# Fitting a nanobody to a helical patch of mixed chemistry

A helix that mixes small hydrophobic side chains with long charged ones poses two problems: a binder must cover the nonpolar surface closely without leaving buried charges unpaired. The target here, a stress-response A/B barrel domain-containing protein, presented such a site. All structures and binding outcomes below were computed, and none was measured.

Target sequence: MAPIERITMFKIPNDGDRERLLEQYKVLAKTAVKDGKPYIQSLAVGPIVSNPRAKGYTLAVKSTFATLDDMNYYDTECAAHVALKAVARPLCDPEDILTAYYESVL

Starting nanobody: QVKLEESGGGLVQAGGSLRLSCAASGRELKEMAMGWFRQTPGKERELVAAITGKGSVGHYADSVKGRFTISRDNAKSTVYLQMNSLKPEDTAVYYCAAIGIDWLVFYWGPGTQVTVSS

Numbering runs sequentially along each chain, not by an antibody scheme. Every edit was made in the binder, on the running best.

## CDR3 and CDR2 along the helix

The first design changed Trp103 to Met, Leu104 to Ile and Phe106 to Gln. Trp103 had lain against target Phe10, Leu84, Lys85, Ala88 and Ile97, Leu104 against Pro94, and Phe106 against Ala86 and Arg89. The predicted binding verdict was much worse. No reliable pose emerged, so no new contacts could be read.

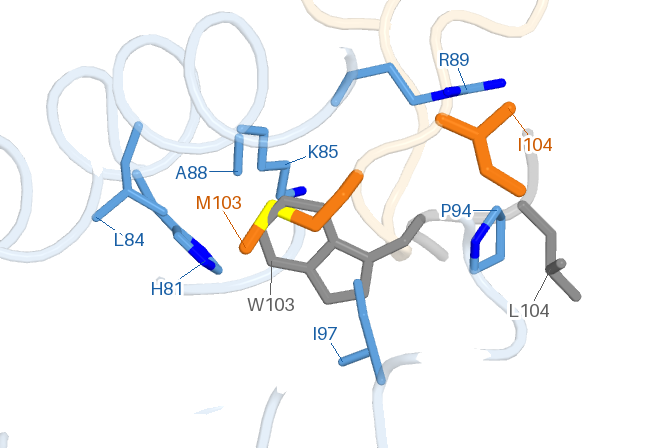
Trp103 to Met and Leu104 to Ile near target Leu84, Lys85 and Pro94, with old side chains gray, new ones orange and target residues blue. These views use one predicted model apiece and draw its polar contacts as dashes; some don't hold up in repeat predictions, and the text doesn't count them.

Next came Thr52 to Val, Gly55 to Asn and Trp103 to Asp. Thr52 had touched target Ala79, Gly55 nothing consistently, and Trp103 the largely nonpolar patch around Ile97. I'd call this a big winner for predicted binding, and it became the running best. Val52 covered target Glu77, Ala79 and Val82, Asn55 grazed Glu77, and Asp103 touched Ile97 and hydrogen-bonded to Thr99. Binder Lys54 traded its salt bridge with Glu77 for a backbone hydrogen bond. Better nonpolar packing and the new polar contact plausibly helped, though no edit was isolated.

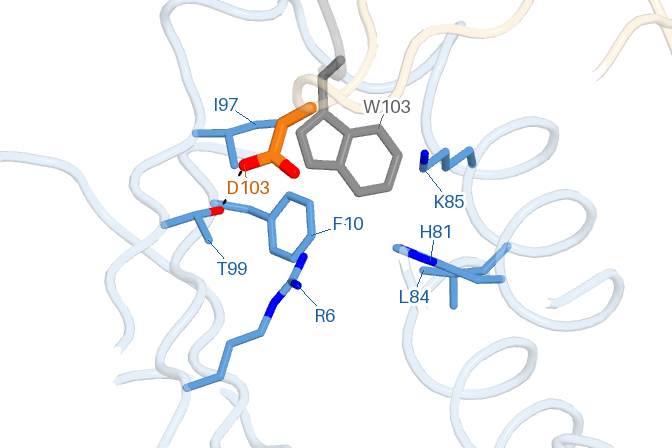
Trp103 to Asp beside target Arg6, Phe10, Ile97 and Thr99.

## The middle of CDR3

Ile101 to Leu, Asp103 to Thr and Phe106 to Leu followed. Ile101 had rested on target Asp75 and Thr76, Asp103 on Ile97 and Thr99, and Phe106 on Lys85, Ala86 and Arg89. With these edits, binding would be expected to suffer badly. The complex could not be modelled confidently, leaving the cause open.

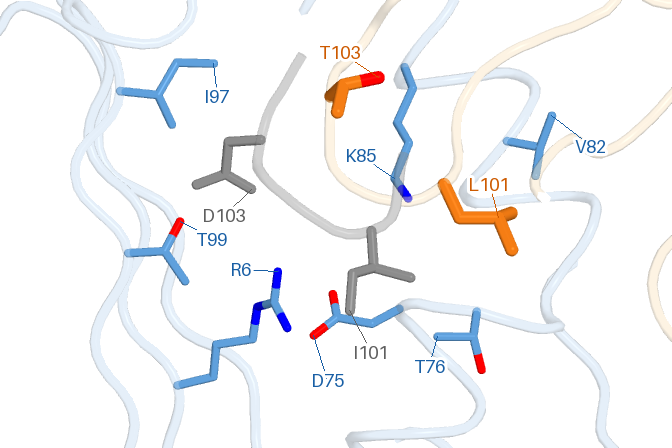
Ile101 to Leu and Asp103 to Thr near target Asp75, Thr76 and Thr99.

Another design combined Val52 to Leu, Gly100 to Ser and Leu104 to Phe. Val52 had covered the patch around target Ala79, Gly100 had made a backbone hydrogen bond to Lys85, and Leu104 now nestled among Lys85, Ala88, Arg89 and Ile97. The verdict on modelled binding was a steep decline, with no dependable pose. All three residues grew, so crowding was one possibility.

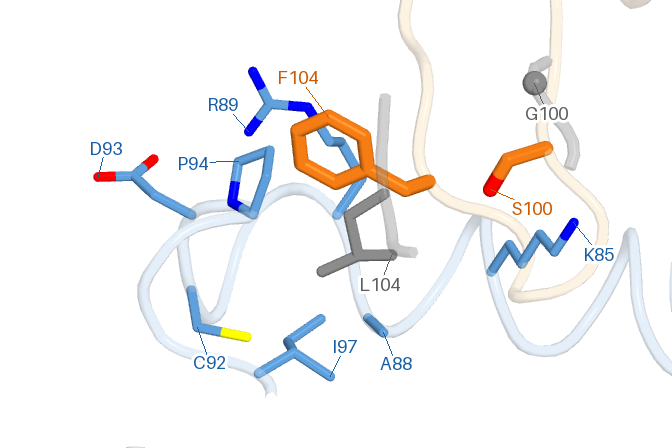
Leu104 to Phe and Gly100 to Ser, laid onto the earlier pose near target Lys85, Ala88 and Arg89.

Gly100 to Ala, Ile101 to Phe and Asp103 to Met altered the residues meeting target Lys85, Asp75 and Thr76, and Ile97 and Thr99, respectively. I'd rate the set a heavy loss for predicted binding. Its placement was uncertain. Glycine permits backbone shapes that other residues resist, which might explain why neither Ser nor Ala had fared well there.

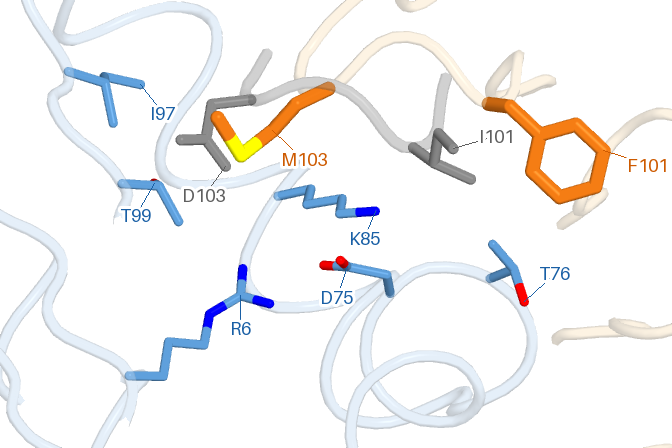
Ile101 to Phe and Asp103 to Met near target Asp75, Thr76 and Ile97.

The next edits were Ile99 to Leu, Ile101 to Leu and Leu104 to Asn. The isoleucines had touched target Lys85, Asp75 and Thr76, and Leu104 the groove by Ala88. If these were made, binding would probably be severely compromised, by the prediction. No convincing complex formed. Asparagine would offer that groove little nonpolar surface, and leucine branches differently from isoleucine.

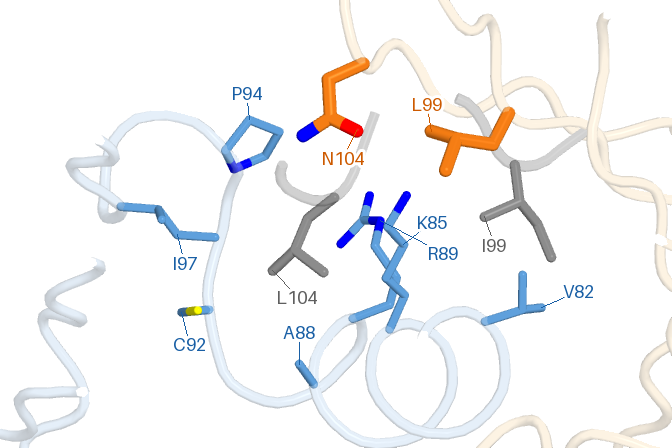
Leu104 to Asn and Ile99 to Leu, laid onto the earlier pose near target Lys85, Ala88 and Ile97.

## Around target Glu77 and Val82

Ala33 to Asn, Val52 to Gly and Phe106 to Gly edited all three loops. Ala33 and Val52 had shared target Val82, while Phe106 lay across Lys85, Ala86 and Arg89. The computed binding verdict was far worse, and no pose was trustworthy. Removing two hydrophobic side chains and putting an amide beside valine likely weakened the packing.

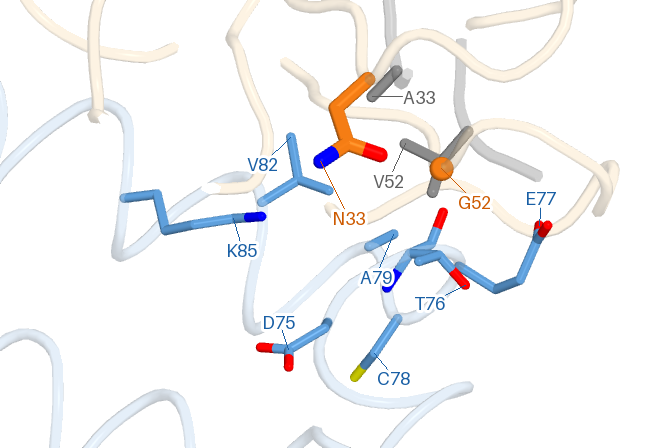
Val52 to Gly and Ala33 to Asn near target Glu77, Ala79 and Val82.

Gly53 to Lys, Ile99 to Glu and Leu104 to Ile came next. Gly53 had skimmed target Thr76 and Glu77, and the other two had packed against Lys85. I'd call this a major loser for predicted binding. The model settled on no clear pose. Placing opposite charges near Glu77 and Lys85 was evidently not enough, perhaps because burying charge is costly.

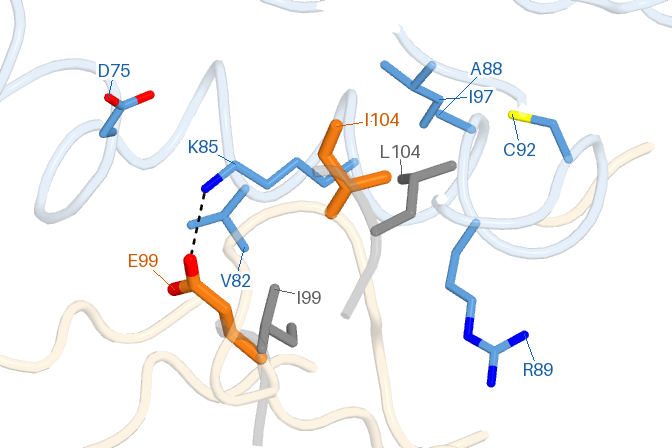
Leu104 to Ile and Ile99 to Glu near target Lys85, Ala88 and Arg89.

Val57 to Asn and Gly58 to Ala changed two residues that did little: Val57 brushed target Ala79, and Gly58 had no lasting contact. With this pair, binding would be expected to improve, and the design became the running best. Asn57 hydrogen-bonded to target Tyr73 and the Glu77 backbone, while Ala58 only grazed Ala79. Binder Leu47, Ala50 and His59 gained packing along the helix, although Glu44 and Ile99 lost some. The amide probably suited this polar edge better than valine had.

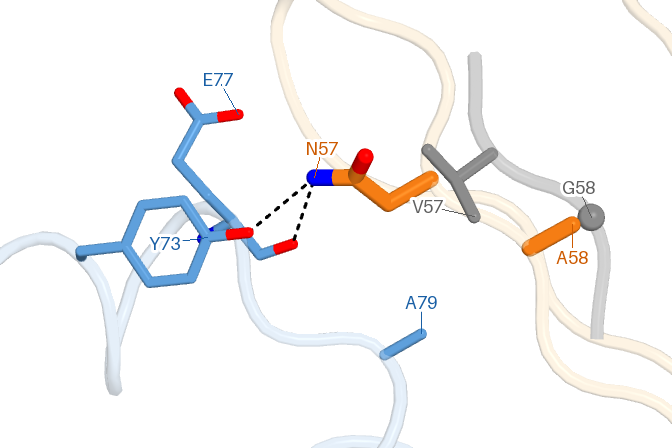
Val57 to Asn and Gly58 to Ala beside target Tyr73, Glu77 and Ala79.

## From target Thr76 to Pro94

A further design made Ile101 to Ala, Leu104 to Phe and Phe106 to Leu. Ile101 had touched target Asp75 and Thr76, with a backbone hydrogen bond to Lys85; Leu104 had filled the Ala88 groove; Phe106 had covered Lys85, Ala86 and Arg89. The predicted verdict was much weaker binding. Phe104 kept similar contacts and Leu106 shifted to target Arg89 and Pro90, but Ala101 scarcely reached the target. Both it and Gly100 lost their backbone bonds to Lys85, suggesting a loosened loop.

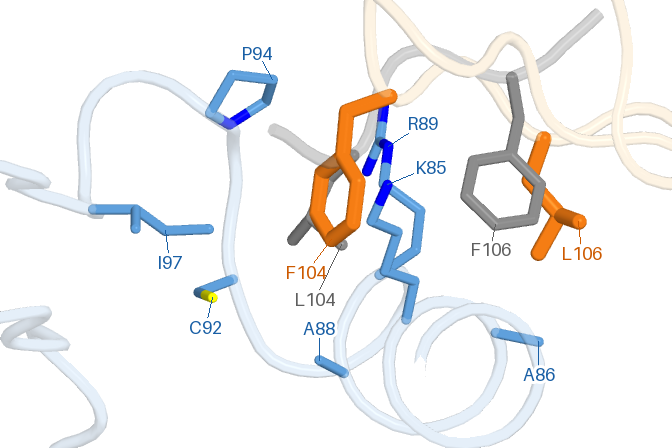
Leu104 to Phe and Phe106 to Leu near target Lys85, Arg89 and Pro94.

Gly53 to Lys, Asn57 to Gln and Phe106 to His were then combined. Gly53 had grazed target Thr76 and Glu77, Asn57 had bonded to Tyr73 and Glu77, and Phe106 had spanned Lys85, Ala86 and Arg89. I'd count this a large setback for modelled binding. Without a credible pose, one could only suspect that the longer amide missed its partners.

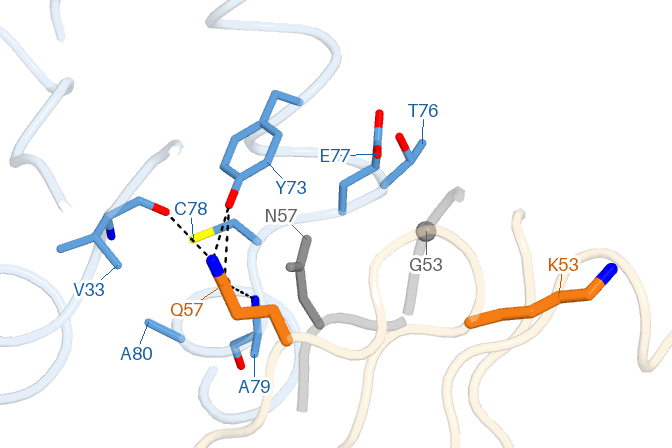
Asn57 to Gln and Gly53 to Lys near target Tyr73, Thr76 and Glu77.

Next were Gly53 to Leu, Asp102 to Arg and Phe106 to Leu. Gly53 had been marginal, Asp102 had no stable contact, and Phe106 still covered target Lys85, Ala86 and Arg89. If these were made, predicted binding would improve, so they entered the running best. Leu53 made no consistent contact, Arg102 brushed target Thr76, and Leu106 packed on Arg89 and Pro90. The framework gained contacts: binder Phe37 met target Val87, and Glu44 and Arg45 met Arg20. A few others were lost. The binder may have reseated, but Leu106 had also appeared in two losing designs and could not take the credit alone.

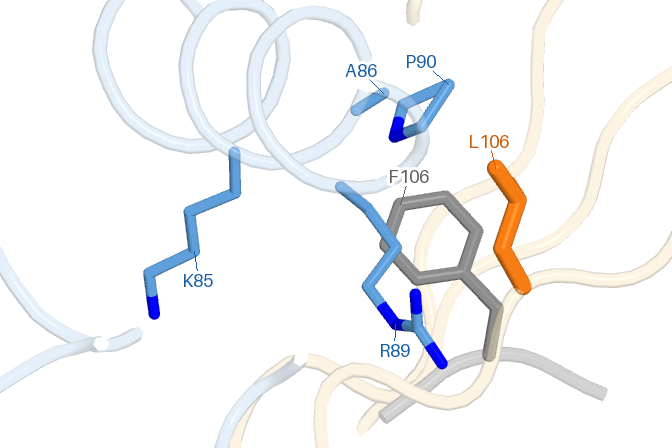
Phe106 to Leu beside target Lys85, Ala86, Arg89 and Pro90.

Ile99 to Gly, Arg102 to Lys and Leu106 to Tyr followed. Ile99 had packed on target Lys85 and Ala86, Arg102 lightly on Thr76, and Leu106 on Arg89 and Pro90. The computed verdict was sharply worse binding. Lys102 touched Thr76 and Tyr106 touched Ala86 and Arg89, but Gly99 lost contact and binder Leu104 left Lys85. Uncovering that lysine's nonpolar stem may have been costly.

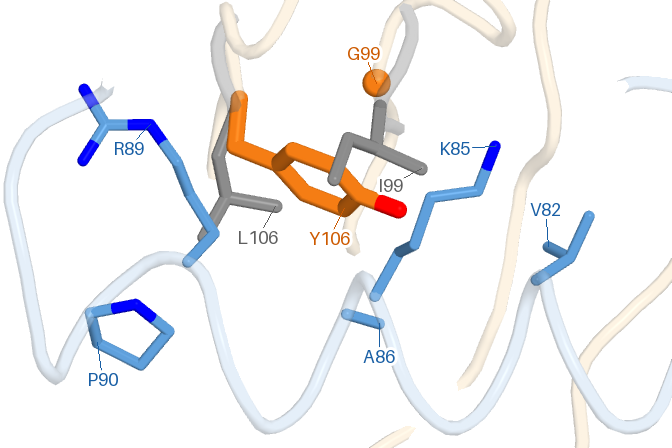
Leu106 to Tyr and Ile99 to Gly near target Lys85, Ala86 and Arg89.

Ala33 to Val, Asn55 to Leu and Leu106 to Pro altered, respectively, a contact with target Val82, a hydrogen bond now made to Glu77, and packing on Arg89 and Pro90. I'd call them a serious loss for predicted binding. No firm pose was found. Leucine's side chain could not keep that bond, and proline may have distorted the backbone.

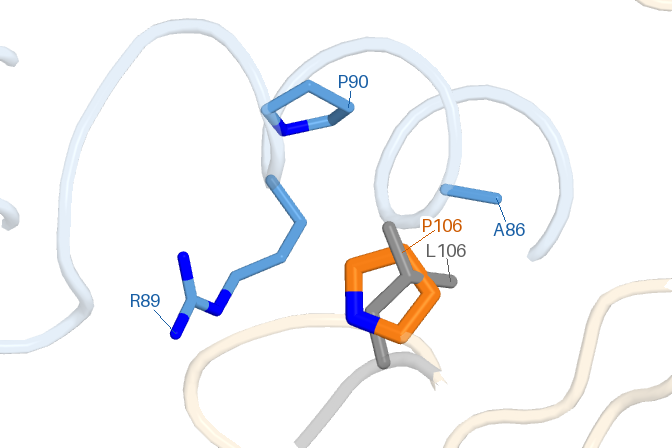
Leu106 to Pro, laid onto the earlier pose near target Ala86, Arg89 and Pro90.

Asp103 to Phe, Leu104 to Phe and Leu106 to Phe made the loop more aromatic. Asp103 by then only grazed target Pro94, Leu104 touched Lys85 and Pro94 with a backbone bond to Arg89, and Leu106 covered Arg89 and Pro90. With these rings, binding would be expected to weaken. Phe103 found no regular partner, Phe104 packed broadly and Phe106 met Lys85 and Arg89. CDR2 gained polar contacts with target Glu77, but the framework lost Arg20 and Val87. Extra local packing apparently did not compensate.

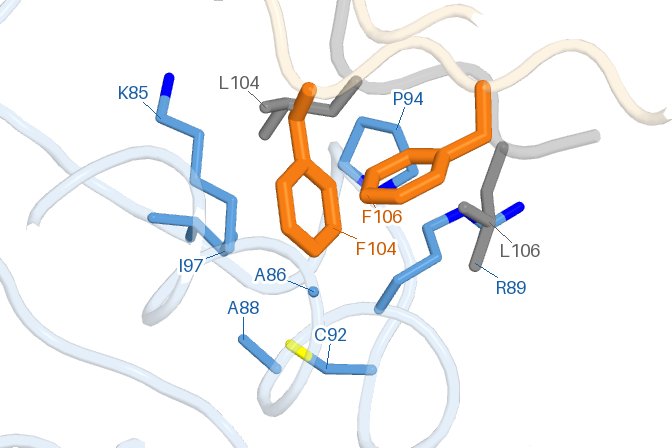
Leu104 to Phe and Leu106 to Phe near target Lys85, Arg89 and Ile97.

## The alanine-rich face and its rim

Ala33 to Trp, Asn55 to Tyr and His59 to Thr were tried together. Ala33 had touched target Val82, Asn55 Glu77, and His59 Thr31, Ala79, Ala80 and Ala83. The verdict was far poorer predicted binding, with no well-defined pose. Asn, Val and Trp at position 33 had all accompanied large losses, hinting at limited room.

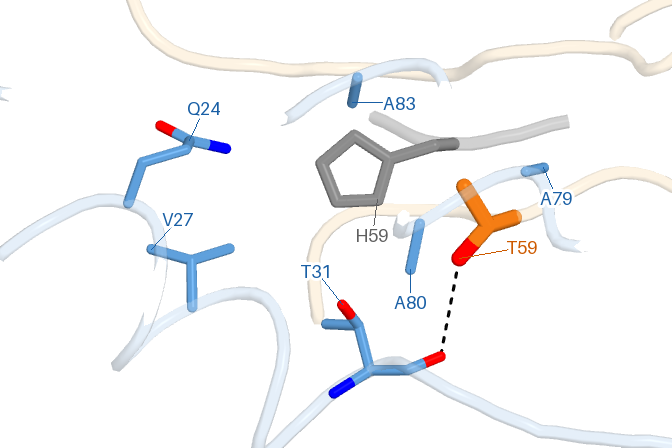
His59 to Thr near target Thr31, Ala79, Ala80 and Ala83.

Lys54 to Tyr, Ile99 to Pro and Arg102 to Phe replaced light contacts with target Glu77 and Thr76, along with Ile99's packing on Lys85 and Ala86. I'd judge this a heavy loser for modelled binding. The pose was unresolved, though proline could have disrupted the base of CDR3.

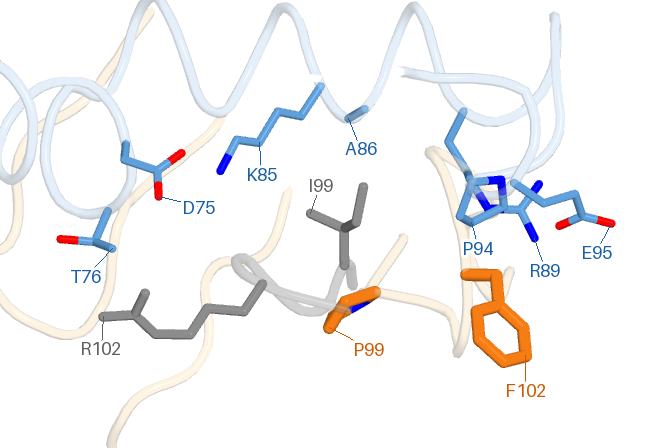
Ile99 to Pro and Arg102 to Phe, laid onto the earlier pose near target Thr76, Lys85 and Ala86.

## What the target wants

The overall best carried Thr52 to Val, Gly53 to Leu, Gly55 to Asn, Val57 to Asn, Gly58 to Ala, Asp102 to Arg, Trp103 to Asp and Phe106 to Leu. It had a confidently modelled interface and was predicted to bind far better than the start.

Final sequence: QVKLEESGGGLVQAGGSLRLSCAASGRELKEMAMGWFRQTPGKERELVAAIVLKNSNAHYADSVKGRFTISRDNAKSTVYLQMNSLKPEDTAVYYCAAIGIRDLVLYWGPGTQVTVSS

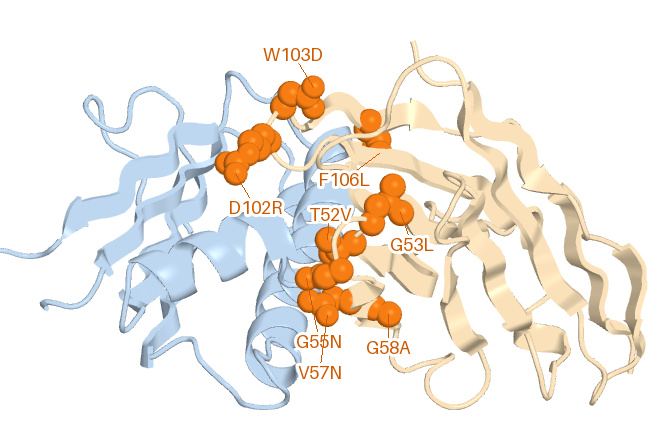
The whole final complex, with the target pale blue, the binder pale orange and side chains that differ from the start as orange spheres.

The predictions favored compact nonpolar packing along the helix: binder Ala33 and Val52 on target Val82, and Ile99, Ile101, Leu104 and Leu106 from Thr76 to Pro90 and Pro94. At the polar rim they favored short amides, with binder Asn55 and Asn57 bonding to target Glu77 and Tyr73. Binder His59 covered the alanine-rich face, while Phe37 and Leu47 packed on the helix and Glu44 formed a salt bridge with target Arg20.

They argued against enlarging binder Ala33 or Gly100, replacing Ile99, Ile101 or Leu104, and crowding CDR3 with aromatic rings. Because edits always came in groups, these preferences remain inferences about individual positions.